# Heavy and light chain changes against a Francisella DUF523 domain-containing protein

Our target is a DUF523 domain-containing protein from Francisella, and the binder is an antibody Fv.

Target sequence: MFDTDNRSKRILFMSHCLLNQNAKLDHLASRPGALPLVMGEIINSGVGIVQMPCPELLGLGIDRQCVKDTTIDDIKSEKTRVAKLMANQKQLCVDLAKHVILQLKQYKKYNFEIVGILGVNMSPTCGVETTWADDQEVVGNGIFIKTLKEELAKENIQINFTGIIPPQIEDSVKRVKSFLKK

Starting design, heavy then light chain: VH: QVQLVQSGGEVKKPGASVKVSCKASGYTSDIYLDSWVRQAPGQGLEWMGWILNSGYRKNYEQKFQGRVTMTTDTSTGTAYMELRSLTSDDTAVYYCARLDAPGGDVGLFKGYPVWGQGTTVTVSS VL: DIQLTQSPDSLAVSLGERATINCKSSQSLLRSSSGKNYLAWYQQKPGQPPKLLIYWADKLESGVPDRFSGSGSGTDFTLTISSLQAEDVAVYYCQQGFGEPETFGGGTKVDIK

Predicted structure:
Amino acid sequence: MFDTDNRSKRILFMSHCLLNQNAKLDHLASRPGALPLVMGEIINSGVGIVQMPCPELLGLGIDRQCVKDTTIDDIKSEKTRVAKLMANQKQLCVDLAKHVILQLKQYKKYNFEIVGILGVNMSPTCGVETTWADDQEVVGNGIFIKTLKEELAKENIQINFTGIIPPQIEDSVKRVKSFLKK
Amino acid sequence: QVQLVQSGGEVKKPGASVKVSCKASGYTSDIYLDSWVRQAPGQGLEWMGWILNSGYRKNYEQKFQGRVTMTTDTSTGTAYMELRSLTSDDTAVYYCARLDAPGGDVGLFKGYPVWGQGTTVTVSS
Amino acid sequence: DIQLTQSPDSLAVSLGERATINCKSSQSLLRSSSGKNYLAWYQQKPGQPPKLLIYWADKLESGVPDRFSGSGSGTDFTLTISSLQAEDVAVYYCQQGFGEPETFGGGTKVDIK
């Protein structure tokens, strides 16, 4: 079944803000919307794209519950504040992870290839190799990526993960190229 | 539990390069960083830089910029440190040290609980 | 760069007596967002790699005897061995991880008197 038309049967799940930088914490959008060069590589590879929900937007709102305007100089402490607030959003992250896995399981039912899940390093929420704590980049998962890995493990599902840093355009393209070949 | 095993000692001439390997035996986290630290004979410890196990992020101490390259081979779980343009001042024991993020937990700096056995590099004419 | 100055350079202590080692940082190692001091203490014996004893200035690493303790905050830190044992003869180093480059103190040699 699903063998007679032009579908690739290859699926990539992406963190929300990689397709929509308007969802990012204030001061952190490096592009108007999506990442053109990264998206070019993804589109040319023929994968279907699934945008995951943004747990920060859904749990904390577009302003991340901020009480006053912030500046670029506040970015490190603002990311730490968001990380602390997201620690109280574990159940939301579980619910959103289950929604992602429901979709993923439908594709796996007919042996579609799940290429993987692409996150955003240095993010307290979507970090894969690195996340954010205590005003600094640290090794570890963001809370949503950690939750998604935990929920996938409960289903005995193995999926590849990697993260990119959107302002680091050349490195991001290189990582995506490598990730799409796996 | 986790043990870092480094490559064997080397004798080099001035102007040569050395590449030291570091590989975990036993269980290791999916996410970690490796730091490289050296110790000249009779001297203290000197931090050289770190690299994430994915290889995408690394940071070198200023005095080694341009002479050091740190890499990883994710298929074998091996970290490498290459130091070029060696002088007698580079004679030292070179250590790898690891900071883990087990289960994806946030890996704040705690110092390094796991160290390799050290690799002696001797630079002489 | 953050400089760490250890004192004394060496000390000799009788078995069962207290050994005290100081580490002074050129700037604060306290991160106000967490209240953590990013300072570690290591023990190094001849021909061996460093062994982590204390992290975040005062937290004892798993498997380290409780005669070792750390104290201090900001710029001034102390490693204490409450009752020196024969196996505690070593060089002790402090290390900061507040900023890069990560730096070590110059070391303190501890011997039995």
């Amino acid at each position: 079944m699903f063998d007679t038309d032009n579908r690739s049967k290859r699926i990539l799940f992406m963190s929300h803000c990689l397709l929509n930088q308007n969802a990012k914490l204030d001061h952190l959008a490096s592009r108007p919307g999506a990442l053109p060069l990264v998206m070019g590589e993804i589109i040319n590879s023929g994968v279907g794209i699934v945008q995951m929900p943004c747990p920060e937007l859904l749990g904390l709102g577009i302003d991340r519950q901020c009480v006053k305007d912030t500046t670029i100089d506040d970015i490190k402490s603002e990311k730490t504040r968001v990380a602390k607030l997201m620690a109280n959003q574990k159940q939301l992250c579980v619910d959103l992870a289950k929604h992602v896995i429901l979709q993923l399981k439908q594709y796996k039912k007919y042996n579609f290839e799940i290429v993987g899940i692409l996150g955003v390093n240095m993010s307290p929420t979507c970090g894969v190799e690195t996340t954010w704590a205590d005003d600094q980049e640290v090794v570890g998962n963001g809370i949503f990526i950690k939750t998604l890995k935990e929920e996938l493990a409960k289903e005995n599902i193995q999926i590849n993960f990697t993260g990119i840093i959107p302002p680091q355009i050349e490195d991001s393209v290189k990582r995506v190229k490598s990730f799409l070949k796996k | 539990q986790v043990q870092l095993v480094q490559s064997g000692g080397e004798v080099k001439k001035p102007g040569a390069s050395v590449k030291v390997s570091c590989k975990a035996s036993g269980y290791t986290s999916d996410i970690y960083l490796d730091s490289w630290v050296r110790q000249a004979p009779g001297q203290g410890l000197e931090w050289m830089g770190w690299i994430l196990n994915s290889g995408y992020r690394k940071n070198y101490e200023q005095k080694f910029q341009g002479r050091v390259t740190m890499t990883t081979d994710t298929s074998t779980g091996t970290a490498y440190m290459e130091l070029r343009s060696l002088t007698s001042d580079d004679t030292a024991v070179y250590y790898c040290a690891r900071l883990d993020a087990p289960g994806g937990d946030v890996g704040l700096f705690k110092g390094y609980p796991v160290w390799g056995q050290g690799t002696t590099v001797t630079v002489s004419s | 760069d953050i400089q760490l100055t250890q004192s004394p350079d060496s000390l000799a202590v009788s078995l069962g007596e207290r050994a005290t080692i100081n580490c002074k940082s050129s700037q604060s190692l306290l991160r106000s967002s967490s209240g953590k001091n990013y300072l570690a203490w290591y023990q190094q014996k001849p021909g061996q790699p460093p062994k982590l004893l204390i992290y975040w200035a005062d937290k004892l690493e798993s498997g380290v005897p409780d005669r070792f303790s750390g104290s201090g905050s900001g710029t001034d830190f102390t490693l204490t061995i409450s009752s020196l044992q024969a196996e505690d003869v070593a060089v002790y180093y402090c290390q900061q991880g507040f900023g890069e480059p990560e730096t070590f103190g110059g070391g303190t040699k501890v011997d039995i008197k």

Every structure and binding outcome here is computed by a model; none is measured. Residues are numbered sequentially along each chain.

## Heavy CDR1 and CDR2

Trial 1 makes two changes to the starting design, heavy p.Ile31Val in CDR1 and heavy p.Tyr56Phe in CDR2. Predicted affinity falls sharply, so the starting design stays the best design so far. Before the changes, Ile31 touches the target's Gly140, while Tyr56 lies against Asn121, Ile165 and Arg175. Afterwards the model finds no pose it trusts. Valine is slightly smaller than isoleucine, and phenylalanine lacks tyrosine's hydroxyl, but these contacts don't explain so large a drop, and the two changes can't be separated.

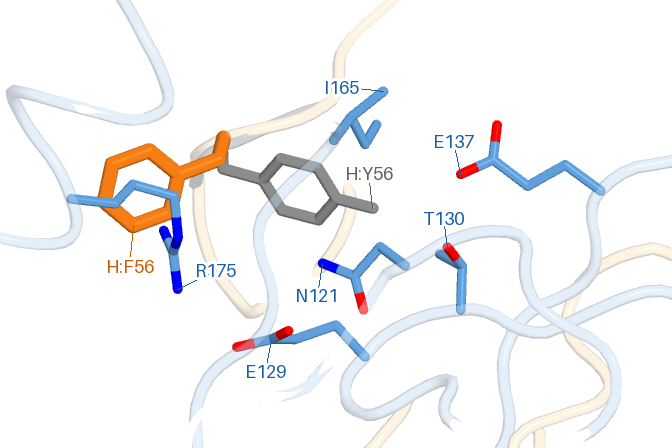
Heavy p.Tyr56Phe laid onto the earlier design's pose, with the old side chain gray, the new one orange and target residues Asn121, Glu129, Thr130, Glu137, Ile165 and Arg175 blue. In every panel, a dashed line is a polar contact in that particular model; some don't hold up in repeat predictions, and the text doesn't count them.

Trial 2 makes one change in CDR2, heavy p.Leu52Phe. Again predicted affinity decreases by a large margin, and the change is dropped. Leu52 sits against the target's Thr130, and with phenylalanine no reliable placement remains. The likely problem is size: the aromatic ring is bulkier than leucine at a spot that may have little room.

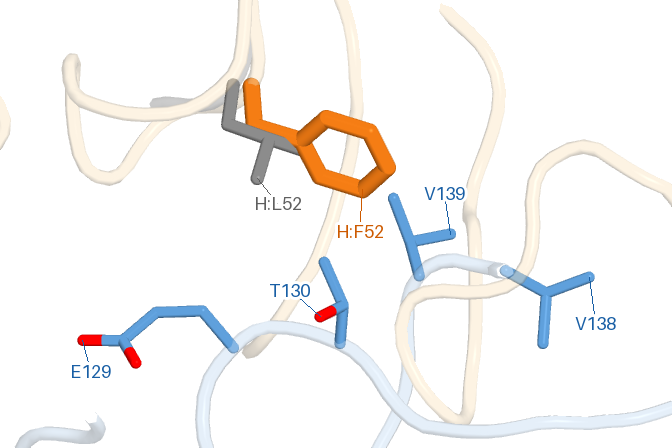
Heavy p.Leu52Phe laid onto the earlier design's pose, near target residues Glu129, Thr130, Val138 and Val139.

## Heavy CDR3

Trial 3 moves to CDR3 with heavy p.Gly107Ser. The result is a steep fall in predicted affinity, and the best design so far is unchanged. Gly107 pairs with the target's Val139 through a hydrogen bond, backbone to backbone. With serine, the model loses confidence in the whole pose. Serine could still offer its backbone, so the trouble may be a polar side chain placed beside a greasy valine.

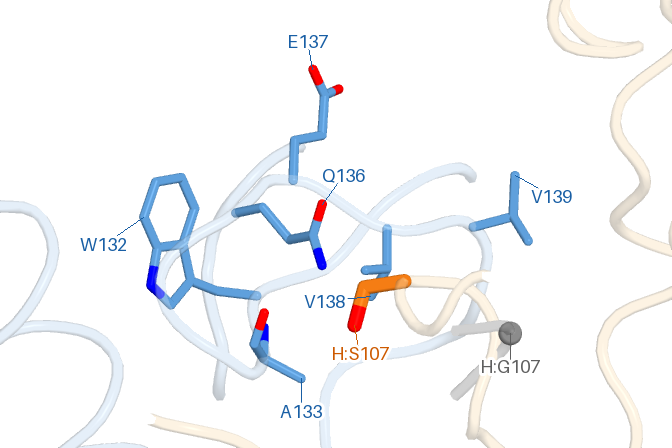
Heavy p.Gly107Ser laid onto the earlier design's pose, near target residues Trp132, Ala133, Gln136, Glu137, Val138 and Val139.

Trial 4 stays in the same loop: heavy p.Gly103Ser. Predicted affinity falls, less severely than in the trials before, and the change isn't kept. Gly103 uses its backbone to hydrogen-bond the target's Lys146. The serine version yields no dependable pose, perhaps because even a small side chain is unwelcome where glycine has none.

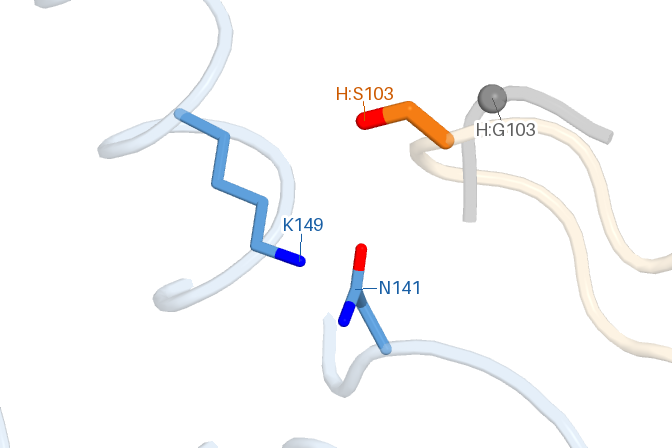
Heavy p.Gly103Ser, with target residues Asn141 and Lys149.

## Heavy CDR1 with CDR2

Trial 5 pairs heavy p.Tyr32Trp in CDR1 with heavy p.Leu52Ala in CDR2. Here predicted affinity rises, and the pair becomes the best design so far. Residue 32 has no steady contact with the target before or after. Residue 52 trades leucine's contact with Thr130 for alanine's contact with Val139. Nearby, heavy Trp50 now reaches Val139 and heavy Val106 reaches Thr131, although Gly104 loses its backbone hydrogen bond to Asn141. A smaller residue 52 may let its neighbors settle closer, but the two changes arrive together and neither earns the credit alone.

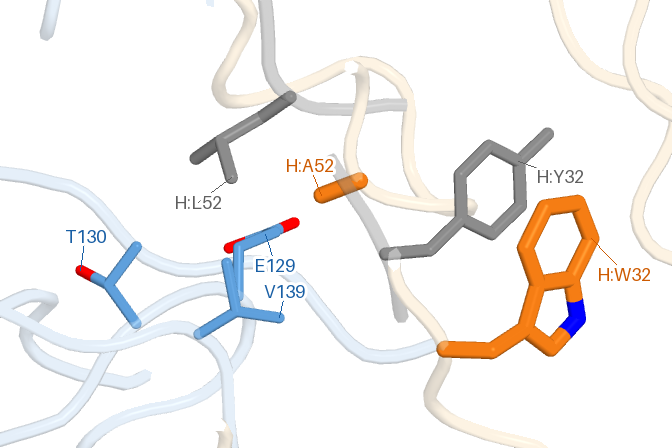
Heavy p.Leu52Ala and p.Tyr32Trp, with target residues Glu129, Thr130 and Val139.

## Heavy CDR2 with CDR3

Trial 6 combines heavy p.Tyr56Leu and heavy p.Leu108Trp. Predicted affinity drops sharply, and neither change is carried forward. In the best design so far, Tyr56 hydrogen-bonds the target's Asn121 and also lies against Glu129, Thr130 and Arg175; Leu108 nestles against Ala133 and Val138. The changed design has no credible pose. Leucine can't make tyrosine's side-chain hydrogen bond, and tryptophan is much larger than leucine, so either change could be responsible.

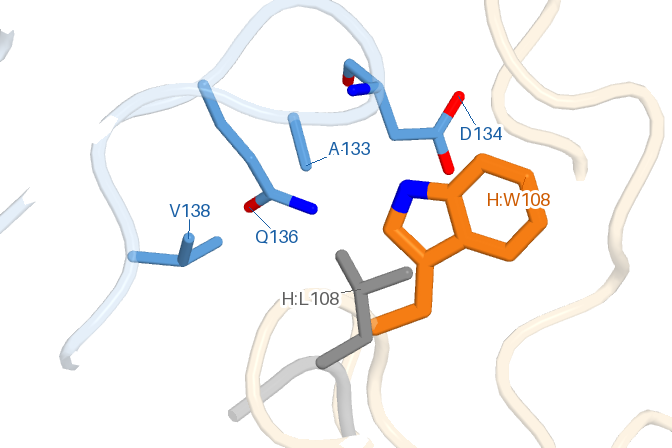
Heavy p.Leu108Trp laid onto the earlier design's pose, near target residues Ala133, Asp134, Gln136 and Val138.

Trial 7 brings in two histidines, heavy p.Ser54His and heavy p.Gly107His. The outcome is another large decrease in predicted affinity, and the best design so far stands. Ser54 makes only a faint contact with the target's Glu129, whereas Gly107 holds its backbone hydrogen bond to Val139. With both histidines in place, the pose can't be trusted. As with serine, a polar side chain at 107 is a plausible culprit, though the change at 54 clouds the reading.

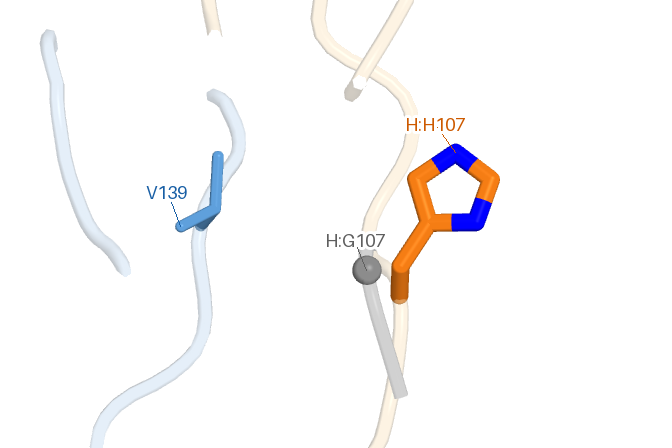
Heavy p.Gly107His, with target residue Val139.

## Light CDR1

Trial 8 turns to the light chain with p.Arg31Phe. Predicted affinity falls steeply, and the arginine stays. Light Arg31 rests on the target's Asp134 and hydrogen-bonds Gln136. Phenylalanine leaves the model without a convincing pose, and it has neither the positive charge that suits an aspartate nor a side-chain group for hydrogen bonding.

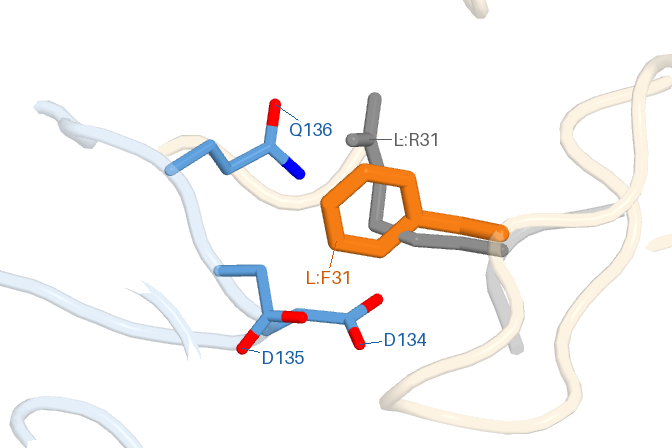
Light p.Arg31Phe laid onto the earlier design's pose, near target residues Asp134, Asp135 and Gln136.

Trial 9 tests light p.Tyr38Asp. This change also sends predicted affinity sharply down, and it's discarded. Light Tyr38 hydrogen-bonds both Asp134 and Gln136 of the target. No firm pose survives the switch, and a likely reason is charge: an aspartate here would put one negative group near another.

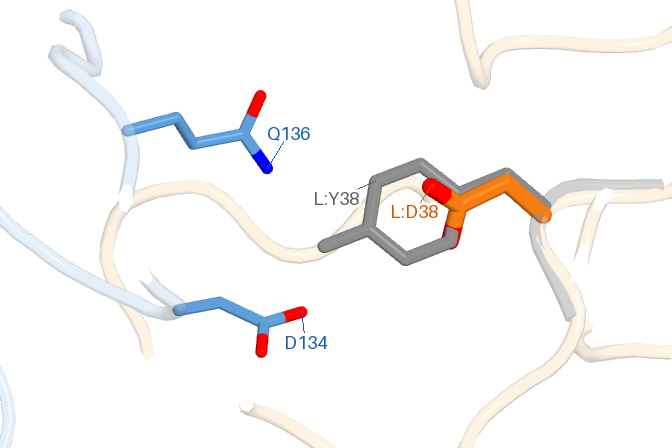
Light p.Tyr38Asp laid onto the earlier design's pose, near target residues Asp134 and Gln136.

## Heavy CDR2 with light CDR1

Trial 10 returns to heavy CDR2 with p.Tyr56Trp alone. Predicted affinity decreases, though not as drastically as in trials 1 and 6, and tyrosine stays. This time the pose holds. Tryptophan still covers Asn121, Glu129, Thr130 and Arg175 and adds Ile165, but the hydrogen bond to Asn121 is gone, as is the one from Gly103's backbone to Lys146. The extra aromatic surface apparently doesn't make up for the lost hydrogen bonds.

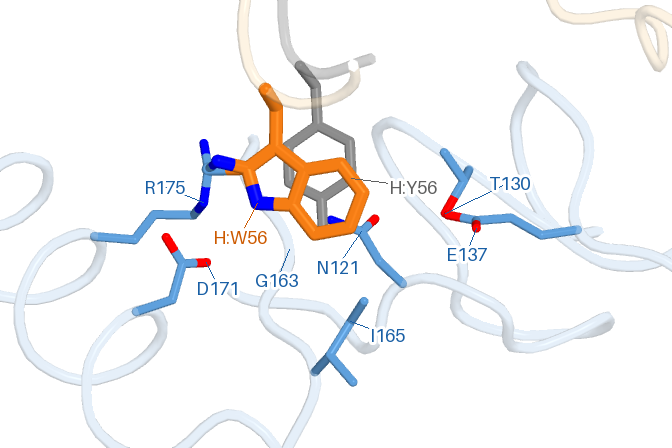
Heavy p.Tyr56Trp, with target residues Asn121, Thr130, Glu137, Gly163, Ile165, Asp171 and Arg175.

Trial 11 joins heavy p.Arg57Phe to light p.Tyr38His. Predicted affinity falls by a wide margin, and both changes are set aside. Heavy Arg57 forms a salt bridge with the target's Glu137, and light Tyr38 makes its hydrogen bonds to Asp134 and Gln136. The pair leaves no pose to rely on. Phenylalanine can't form a salt bridge, which probably hurts, but the histidine's share is unknown.

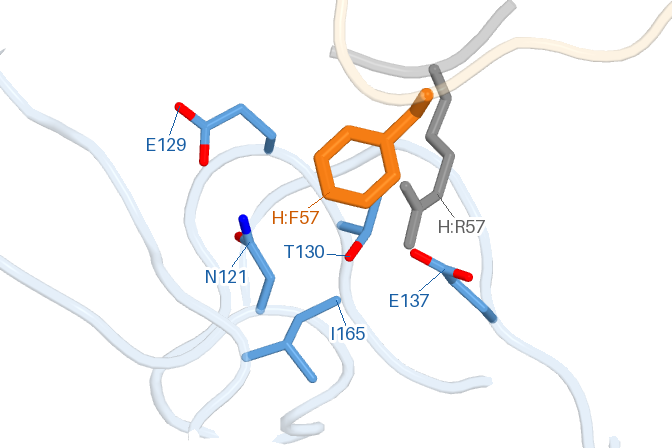
Heavy p.Arg57Phe, with target residues Asn121, Glu129, Thr130, Glu137 and Ile165.

## Heavy CDR3, positions 106 and 107

Trial 12 changes heavy p.Val106Met. Predicted affinity drops a long way, and valine remains. Val106 sits against the target's Thr131 and Val138. Methionine is also hydrophobic, yet the pose dissolves; its longer, more flexible side chain may not fit where compact valine does.

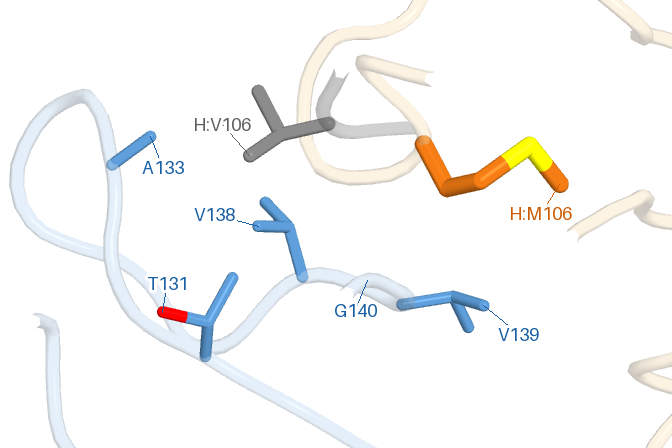
Heavy p.Val106Met laid onto the earlier design's pose, near target residues Thr131, Ala133, Val138, Val139 and Gly140.

Trial 13 makes heavy p.Gly107Val. Predicted affinity increases, giving a new best design so far. The backbone hydrogen bond to the target's Val139 survives, and the new side chain now rests on that same valine. Hydrophobic against hydrophobic is a sensible match, and it fits the failures of serine and histidine here. Ser54 also gains a hydrogen bond to Glu129, while Tyr56 loses its own to Asn121.

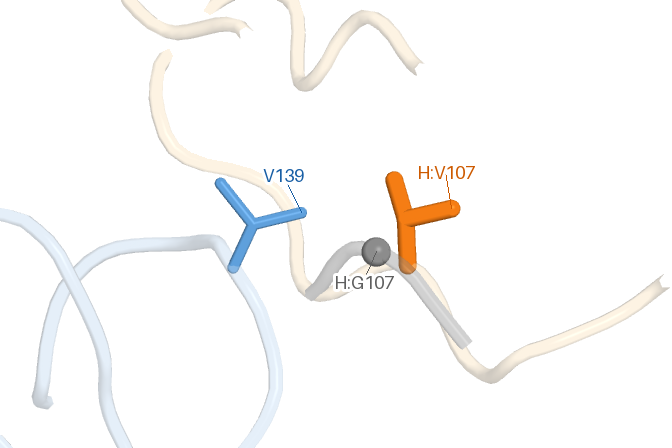
Heavy p.Gly107Val, with target residue Val139.

Trial 14 builds on that design with heavy p.Val106Pro. Predicted affinity rises again, and proline is carried forward. The contact shifts from the target's Val138 to Thr131. One contact exchanged for another doesn't explain the gain by itself; proline's compact, rigid ring may help hold the loop in shape.

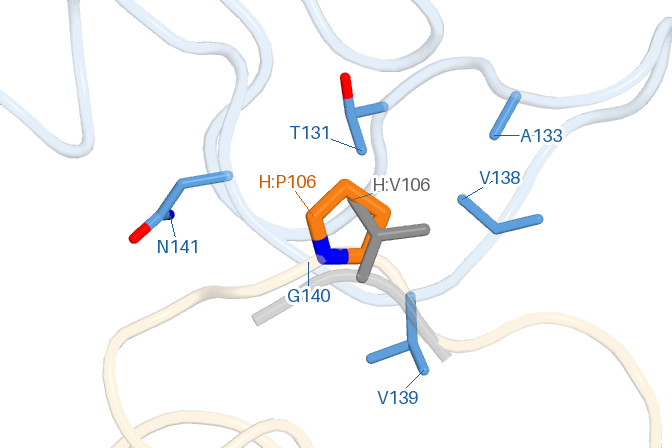
Heavy p.Val106Pro, with target residues Thr131, Ala133, Val138, Val139, Gly140 and Asn141.

## Light CDR1, position 31

Trial 15 makes light p.Arg31Tyr. Predicted affinity falls, and arginine keeps its place. Tyrosine still hydrogen-bonds the backbone of the target's Asp134 and lies against Asp134 and Asp135, but the hydrogen bond to Gln136 disappears. Light Ser34 and Tyr38 each lose a hydrogen bond too. Tyrosine lacks arginine's positive charge, a probable handicap beside two aspartates.

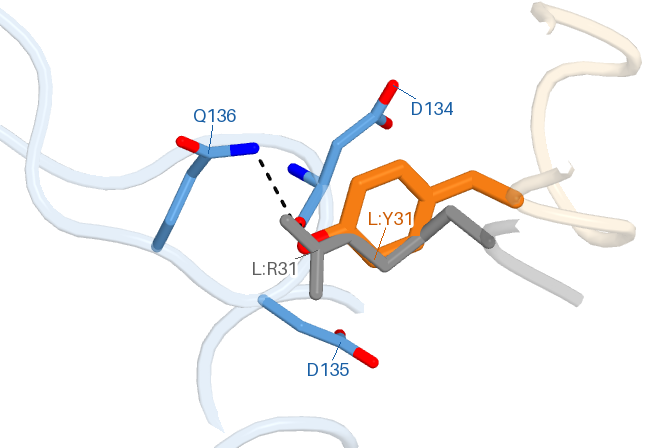
Light p.Arg31Tyr, with target residues Asp134, Asp135 and Gln136.

## The whole interface

The best design overall is the one from trial 14. It carries heavy p.Tyr32Trp, p.Leu52Ala, p.Val106Pro and p.Gly107Val, with the light chain untouched, and its predicted affinity is far above the starting design's.

Final design, heavy then light chain: VH: QVQLVQSGGEVKKPGASVKVSCKASGYTSDIWLDSWVRQAPGQGLEWMGWIANSGYRKNYEQKFQGRVTMTTDTSTGTAYMELRSLTSDDTAVYYCARLDAPGGDPVLFKGYPVWGQGTTVTVSS VL: DIQLTQSPDSLAVSLGERATINCKSSQSLLRSSSGKNYLAWYQQKPGQPPKLLIYWADKLESGVPDRFSGSGSGTDFTLTISSLQAEDVAVYYCQQGFGEPETFGGGTKVDIK

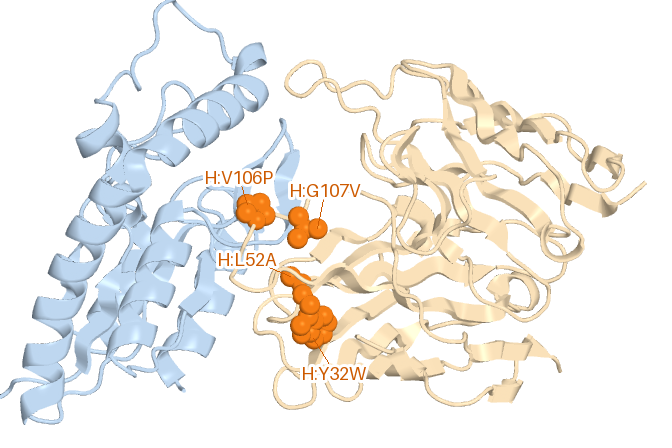
The whole final complex, with the target pale blue, the binder pale orange and the side chains that differ from the start as orange spheres.

What does this target want from a binder? The predictions favor a heavy CDR3 that runs along target residues 131 to 141, with backbone hydrogen bonds to Val139 and Asn141. At heavy 107 they favor a hydrophobic valine over polar serine, and probably over histidine, which was only tried alongside another change. At 106 they favor compact valine or, better, proline, and not methionine. Glycine looks best kept at 103.

In heavy CDR2, tyrosine is the safest choice at 56: tryptophan alone lowers predicted affinity, while phenylalanine and leucine failed only in company. Position 52 seems to want something small, with phenylalanine disfavored on its own and alanine favored alongside Trp32. Arg57 is worth keeping for its salt bridge to Glu137, though its one replacement was also part of a pair.

In light CDR1, the target's Asp134 and Asp135 favor a positive arginine at 31, and neither aromatic replacement matches it. Tyrosine suits 38, where a negative charge is best avoided.